The starting design is a 93-residue minibinder that lays its third and fourth helices against a Knr4/Smi1-like domain-containing protein from Gammaproteobacteria.

Starting design: SRELRREIEERAEELLALIEEQIAAAEREGDEAAAEVLREEAAHLREHGYIDARRIRKAAARIYPDPETRRRRAREVRQVAKELRELQIAARQ

Target: MEEFEIKIPSDIQIADAQKKLGFRFPKEYVAFIKSGYDLGDAPLEALEIVDPPSYADIYEALESARKFYDLPAELLPICEDSSDYYCINDKGEVVFWSHNGITDEKWENVAIWRNHIVLEAGE

Structure prediction before any mutation:
Amino acid sequence: MEEFEIKIPSDIQIADAQKKLGFRFPKEYVAFIKSGYDLGDAPLEALEIVDPPSYADIYEALESARKFYDLPAELLPICEDSSDYYCINDKGEVVFWSHNGITDEKWENVAIWRNHIVLEAGE
Amino acid sequence: SRELRREIEERAEELLALIEEQIAAAEREGDEAAAEVLREEAAHLREHGYIDARRIRKAAARIYPDPETRRRRAREVRQVAKELRELQIAARQ
């Protein structure tokens, strides 16, 4: 990893990831992946599916979240923030799972969540 | 164990040092609002042993105009905070 580059998954790799993770990805999350996990200038890094660095590996993050934080089985983490997680639920909504439990925060889908993160970074 | 407690203390001091570095940066930029958020988080870390990473990254976004620097600084905080929390959980088991 001398030079980091985000690897955008193919449709086959996305299908494989869904099978391995045990989740069906909402279309807005698939679009986010295909955008290259684009969070603009926000100081966050999305979890990645293909050859990521360890700090952005979705499989490691899911394992860690379940092991250390009792993440509910229906939540898929898509972005980590210091062992708190933005997650997709079974309705395709984004929620925030904190080490103090789930918060009241909810976004209708990944696209709305992504736009919130970009605007929150304040340009 | 005594070894786990020492590791917890070391990670907490490392995290505090990272936050204090950002406080100093906020002060150099004259951003008192960002500095106050970071001071509150440093105090919270000392008292309770954890931070609100979202508050810290919002402050960092005001302090560091370069996106790559913002990501690097935020990653440093997140990685140490994660290590600290995992040690704390291990110590309770």

Helix 3 faces the target's Asp81, Phe96 and Glu120. Helix 4 runs from the target loop spanning Gly40 to Glu45, past Glu80, to the helix bearing Phe68 and Tyr69. All structures and binding effects described here are model predictions, and none is an experimental finding. Each trial makes one mutation in the parent sequence, meaning the best binder design so far.

Trial 1 changes alanine 61 to asparagine, and the design ranks worse. Ala61, in helix 3, only grazes the target's Ala121, and the variant cannot be placed on the target with confidence. A larger, polar amide may suit this spot poorly, though so light a contact explains little. Alanine stays.

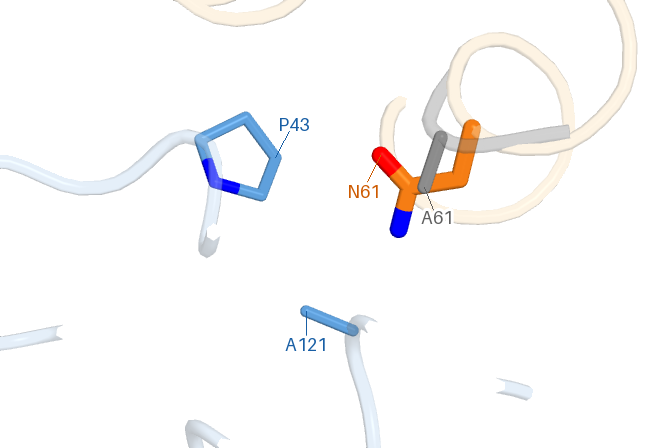
Alanine 61 to asparagine, with the old side chain in gray, the new one in orange, and target residues Pro43 and Ala121 in blue. Only one of the repeated predictions is pictured each time, with dashes for its possible hydrogen bonds; the text follows the consensus of the predictions, so the two can differ.

Trial 2, lysine 82 to asparagine, is predicted to be strongly deleterious. From helix 4, Lys82 lies against the target's Glu80 and forms a salt bridge with it. Asparagine is shorter and uncharged, which may be why no reliable binding mode emerges. The mutation is dropped.

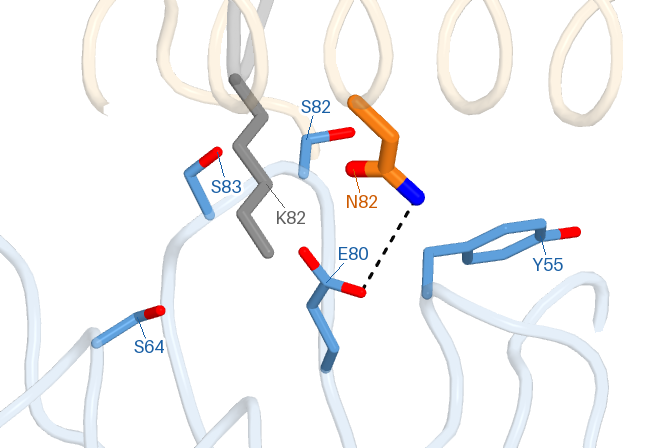
Lysine 82 to asparagine, with target residues Ser64, Glu80 and Ser82.

In trial 3, arginine 78 to lysine ranks far worse. Arg78 hydrogen-bonds to the backbone of the target's Pro43, pairs with Glu45, and rests against Asp81 and Ser82. Lysine preserves the charge, yet the variant's placement is uncertain. The site probably needs arginine's flat guanidinium group, which can donate hydrogen bonds across a wider span. Arg78 is retained.

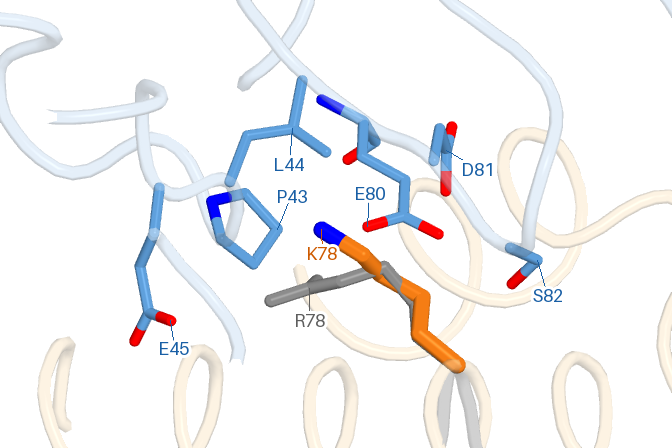
Arginine 78 to lysine, overlaid on the parent's pose, with target residues Pro43, Glu45, Asp81 and Ser82.

Trial 4 mutates alanine 74 to glutamate and is expected to reduce affinity sharply. Ala74 sits against the target's Pro43, whereas the variant yields no convincing complex. A carboxylate is probably unwelcome beside a nonpolar ring on an already acidic surface. The parent sequence is unchanged.

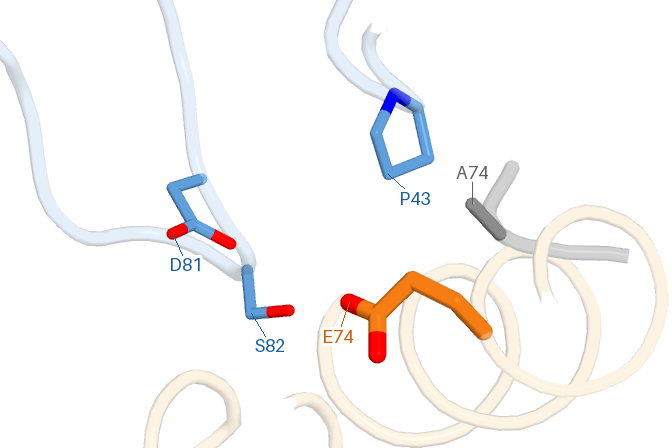
Alanine 74 to glutamate, with target residues Pro43, Asp81 and Ser82.

Trial 5 mutates alanine 74 to methionine and is expected to enhance affinity. Met74 keeps the contact with the target's Pro43, and the binder's Arg70 now leans on that proline too. A flexible, nonpolar side chain plausibly covers the ring better than a methyl group does. This also suggests that glutamate's problem is its charge more than its size. Met74 joins the parent sequence.

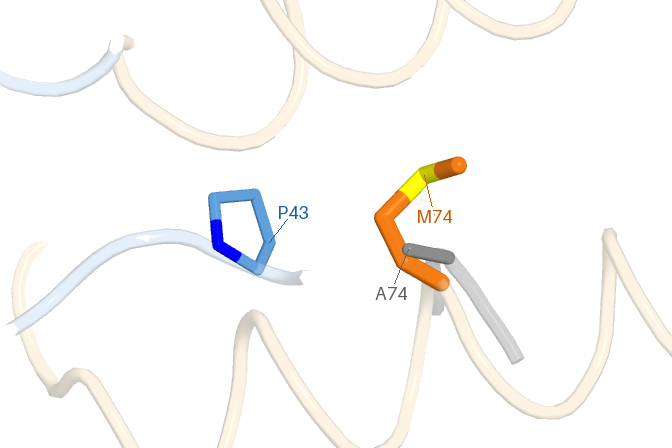
Alanine 74 to methionine, with target residue Pro43.

With arginine 75 to tyrosine, the design in trial 6 is expected to be a much weaker binder. Arg75 forms a salt bridge with the target's Glu45 and lies against Tyr55, to which it also hydrogen-bonds. The variant has no dependable docked position, so an aromatic ring apparently cannot stand in for the charged group. Arginine remains.

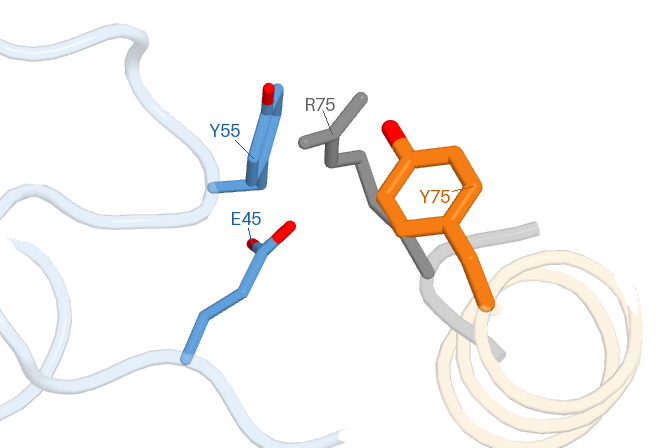
Arginine 75 to tyrosine, with target residues Glu45 and Tyr55.

Trial 7, arginine 54 to valine, ranks far worse. Arg54 extends from helix 3 along the target's Phe96 and pairs with Glu105. Valine has neither that reach nor that charge, and its branched side chain is less suited to a helix. Any of these could explain why the complex becomes uncertain. The mutation is discarded.

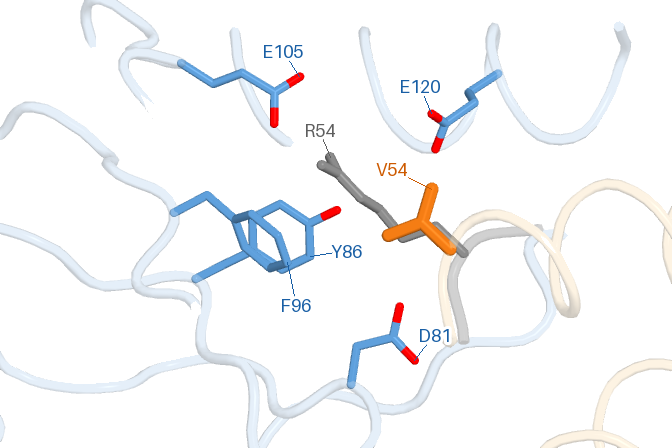
Arginine 54 to valine, with target residues including Phe96 and Glu105.

In trial 8, arginine 71 to lysine is predicted to be neutral. Both side chains hydrogen-bond to the backbone of the target's Gly40 and touch Pro43, so lysine seems able to do the same job. Elsewhere, the binder's Ala61 settles against the target's Ala121. With no clear gain, the parent sequence keeps Arg71.

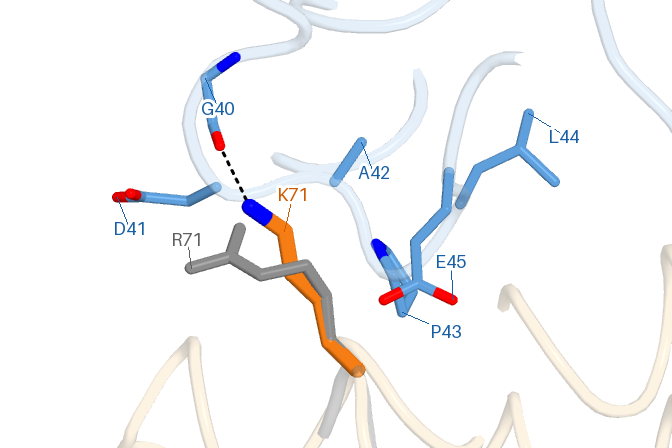
Arginine 71 to lysine, with the target loop from Gly40 to Glu45.

Trial 9 changes arginine 71 to aspartate, which is predicted to be highly deleterious. Where arginine reaches the target's Gly40 and Pro43, aspartate leaves no trustworthy interface to inspect. It is short, cannot donate the hydrogen bond, and brings negative charge toward the target's Asp41 and Glu45. Together with the lysine result, this suggests a need for a long, positive donor. Aspartate is rejected.

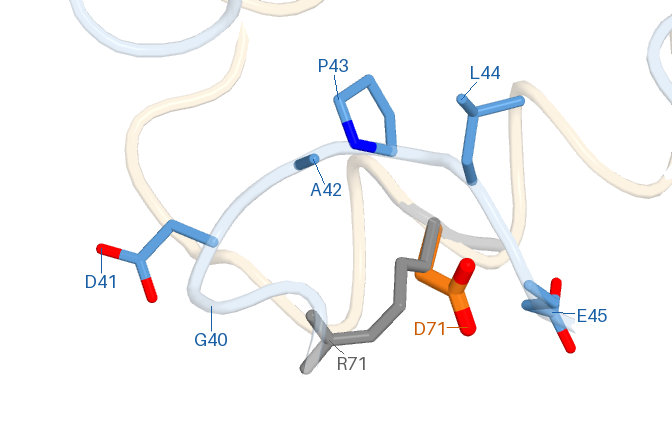
Arginine 71 to aspartate, overlaid on the parent's pose, with target residues Gly40 to Glu45.

Glutamate 68 to lysine, in trial 10, ranks about the same as the parent sequence. Neither residue makes lasting contact with the target, which probably explains why reversing the charge matters so little. The binder's Ala53 gains contact with the target's Asp81, while its Arg71 loses touch with the target's Pro43. Glu68 is kept.

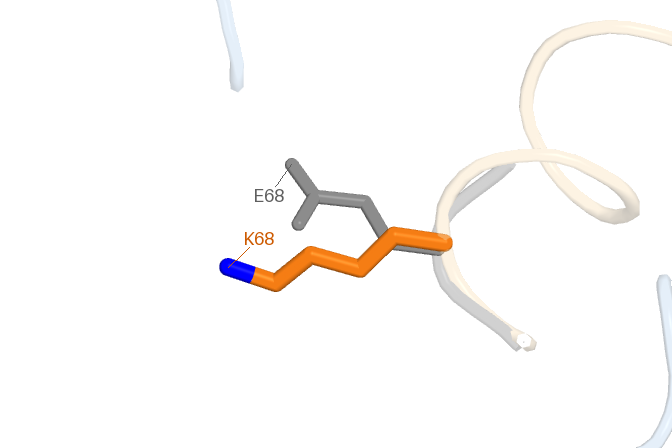
Glutamate 68 to lysine, with no target residue near enough to be drawn.

Trial 11, arginine 57 to leucine, is expected to reduce affinity greatly. Arg57 lies across the target's Pro43 and Leu44, forms salt bridges with Asp81 and Glu120, and hydrogen-bonds to Tyr86. Leucine could offer only the nonpolar part of this, and the variant finds no well-defined position. The polar network likely anchors helix 3, and Arg57 stays.

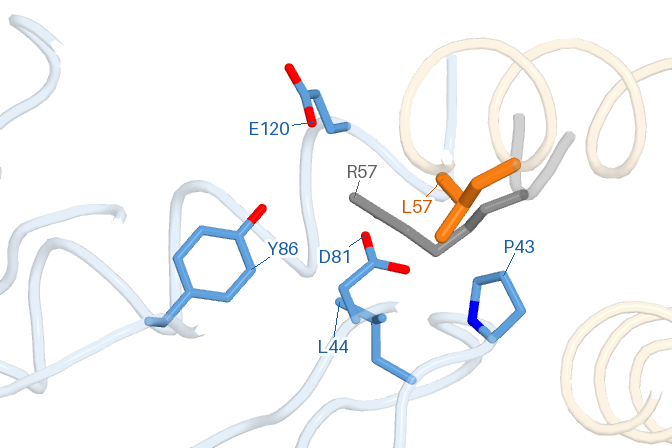
Arginine 57 to leucine, with target residues Pro43, Leu44, Asp81, Tyr86 and Glu120.

Trial 12 changes arginine 70 to histidine, and the result ranks far worse. His70 still touches the target's Pro43 but lacks arginine's hydrogen bond to the Asp41 backbone. Other binder residues suffer too: Arg57 loses its hydrogen bond to the target's Tyr86, and Arg78 its salt bridge with the target's Glu45. Arg70, which is retained, may therefore help align the wider interface.

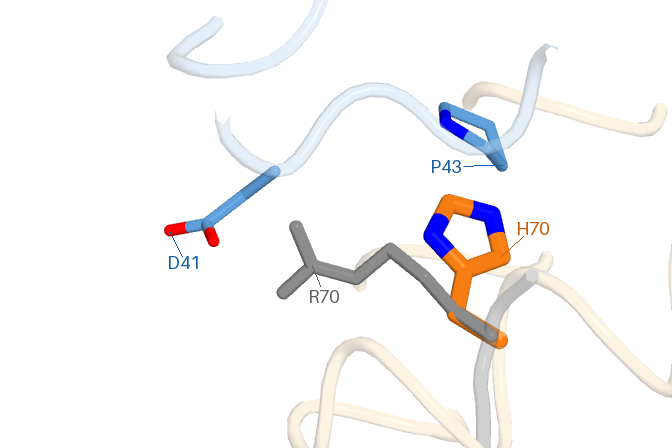
Arginine 70 to histidine, with target residues Asp41 and Pro43.

In trial 13, lysine 82 to glutamate gives what is expected to be a far weaker binder. In the current parent sequence, Lys82 rests against the target's Glu80. Glutamate would put like charges together, and its complex cannot be modelled with confidence. Since neutral asparagine also fares badly, simply avoiding repulsion seems insufficient, and lysine's length and charge probably help. Lys82 remains.

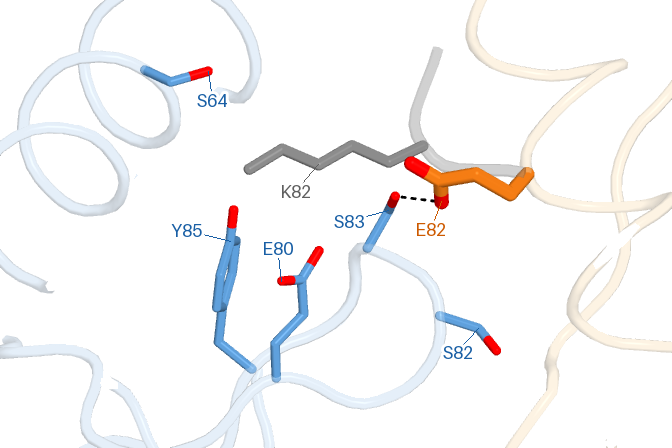
Lysine 82 to glutamate, with target residues Ser64, Glu80 and Tyr85.

Trial 14, lysine 58 to tyrosine, is predicted to be deleterious. Lys58 lies alongside the target's Glu120 in a salt bridge, while Tyr58 makes no consistent target contact. The penalty is milder than for replacing the binder's Arg57, perhaps because Lys58 is less extensively connected. The mutation is not carried forward.

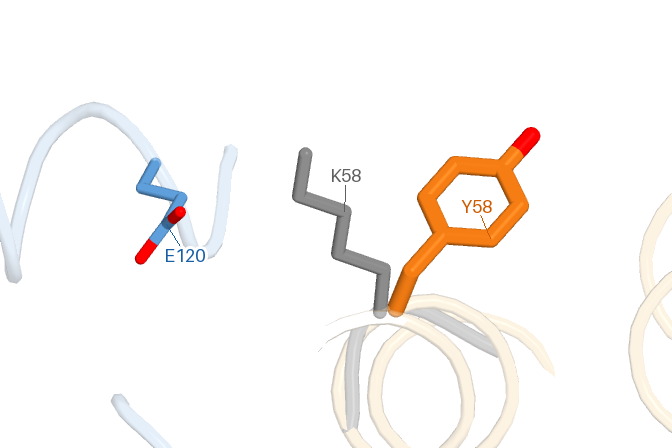
Lysine 58 to tyrosine, with target residue Glu120.

Trial 15 changes alanine 53 to glycine, and the design ranks far better. Either residue only brushes the target's Asp81 and Ser82, so the local contacts do not explain the gain. On helix 4, Ala81 now meets the target's Ser82, Lys82 hydrogen-bonds to the target's Ser64, and Arg71 loses contact with the target's Pro43. Glycine usually destabilizes a helix, but removing the methyl group may let the binder seat itself differently. Gly53 enters the parent sequence.

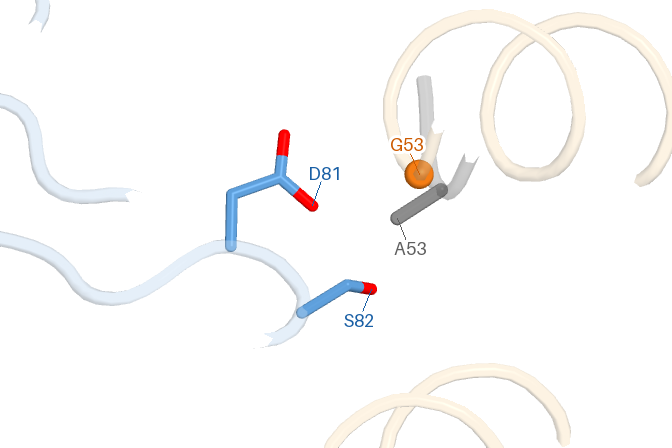
Alanine 53 to glycine, with target residues Asp81 and Ser82.

In trial 16, arginine 71 to lysine is predicted to be beneficial. In the Gly53 parent sequence, Arg71 rests against the target's Glu45 and no longer bonds to Gly40. Lys71 restores that backbone hydrogen bond, and the binder's Ala61 gains contact with the target's Pro43. The same mutation is neutral in trial 8, possibly because arginine already makes the bond there. A mutation's value can thus depend on the rest of the sequence. Lys71 is adopted.

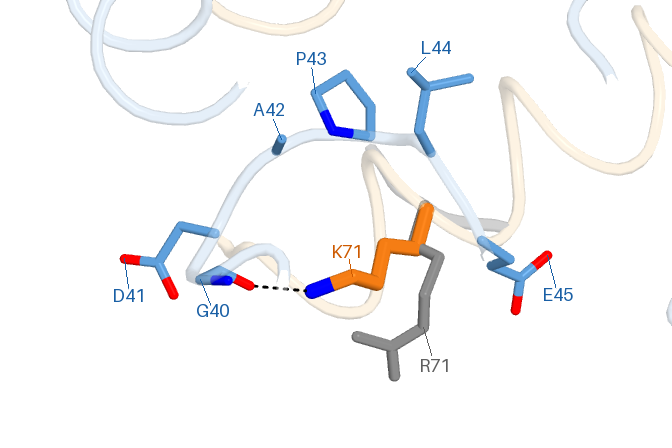
Arginine 71 to lysine, with target residues including Gly40, Pro43 and Glu45.

The best design overall combines alanine 53 to glycine, arginine 71 to lysine and alanine 74 to methionine. It ranks far better than the starting design, and its interface is predicted with confidence.

Final design: SRELRREIEERAEELLALIEEQIAAAEREGDEAAAEVLREEAAHLREHGYIDGRRIRKAAARIYPDPETRKRRMREVRQVAKELRELQIAARQ

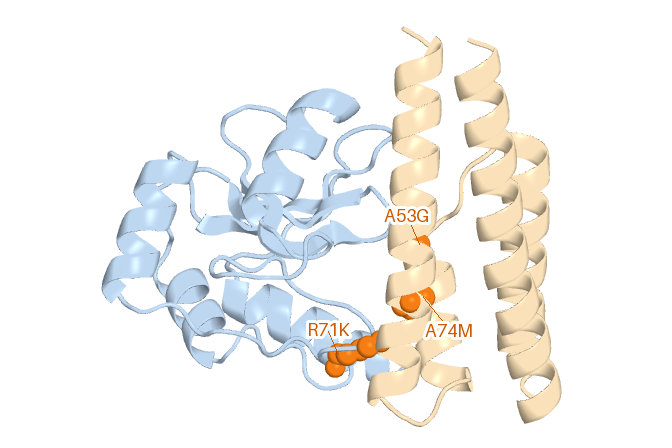
The final complex, with the target in pale blue, the binder in pale orange, and the side chains that differ from the start as orange spheres.

Against this acidic target, the predictions favor long, positive side chains in specific places. On helix 3, these are Arg54 for the target's Phe96 and Glu105, Arg57 for Asp81, Tyr86 and Glu120, and Lys58 for Glu120. On helix 4, Arg70, Arg75 and Arg78 hold the target's Gly40 to Glu45 loop, and Lys82 meets its Glu80 and Ser64. Charge alone is not enough: binder position 78 prefers arginine, while position 71 accepts either arginine or lysine and prefers lysine alongside Gly53.

The predictions also favor nonpolar methionine at binder position 74, over the target's Pro43, with glycine at 53 and alanine rather than asparagine at 61. The binder's Arg85, Glu86 and Ile89 cover the target's Phe68 and Tyr69, though no trial tests them. The changes to avoid are acidic residues at binder positions 71, 74 and 82, and uncharged replacements for the arginines and lysines that reach the target's carboxylates and backbone.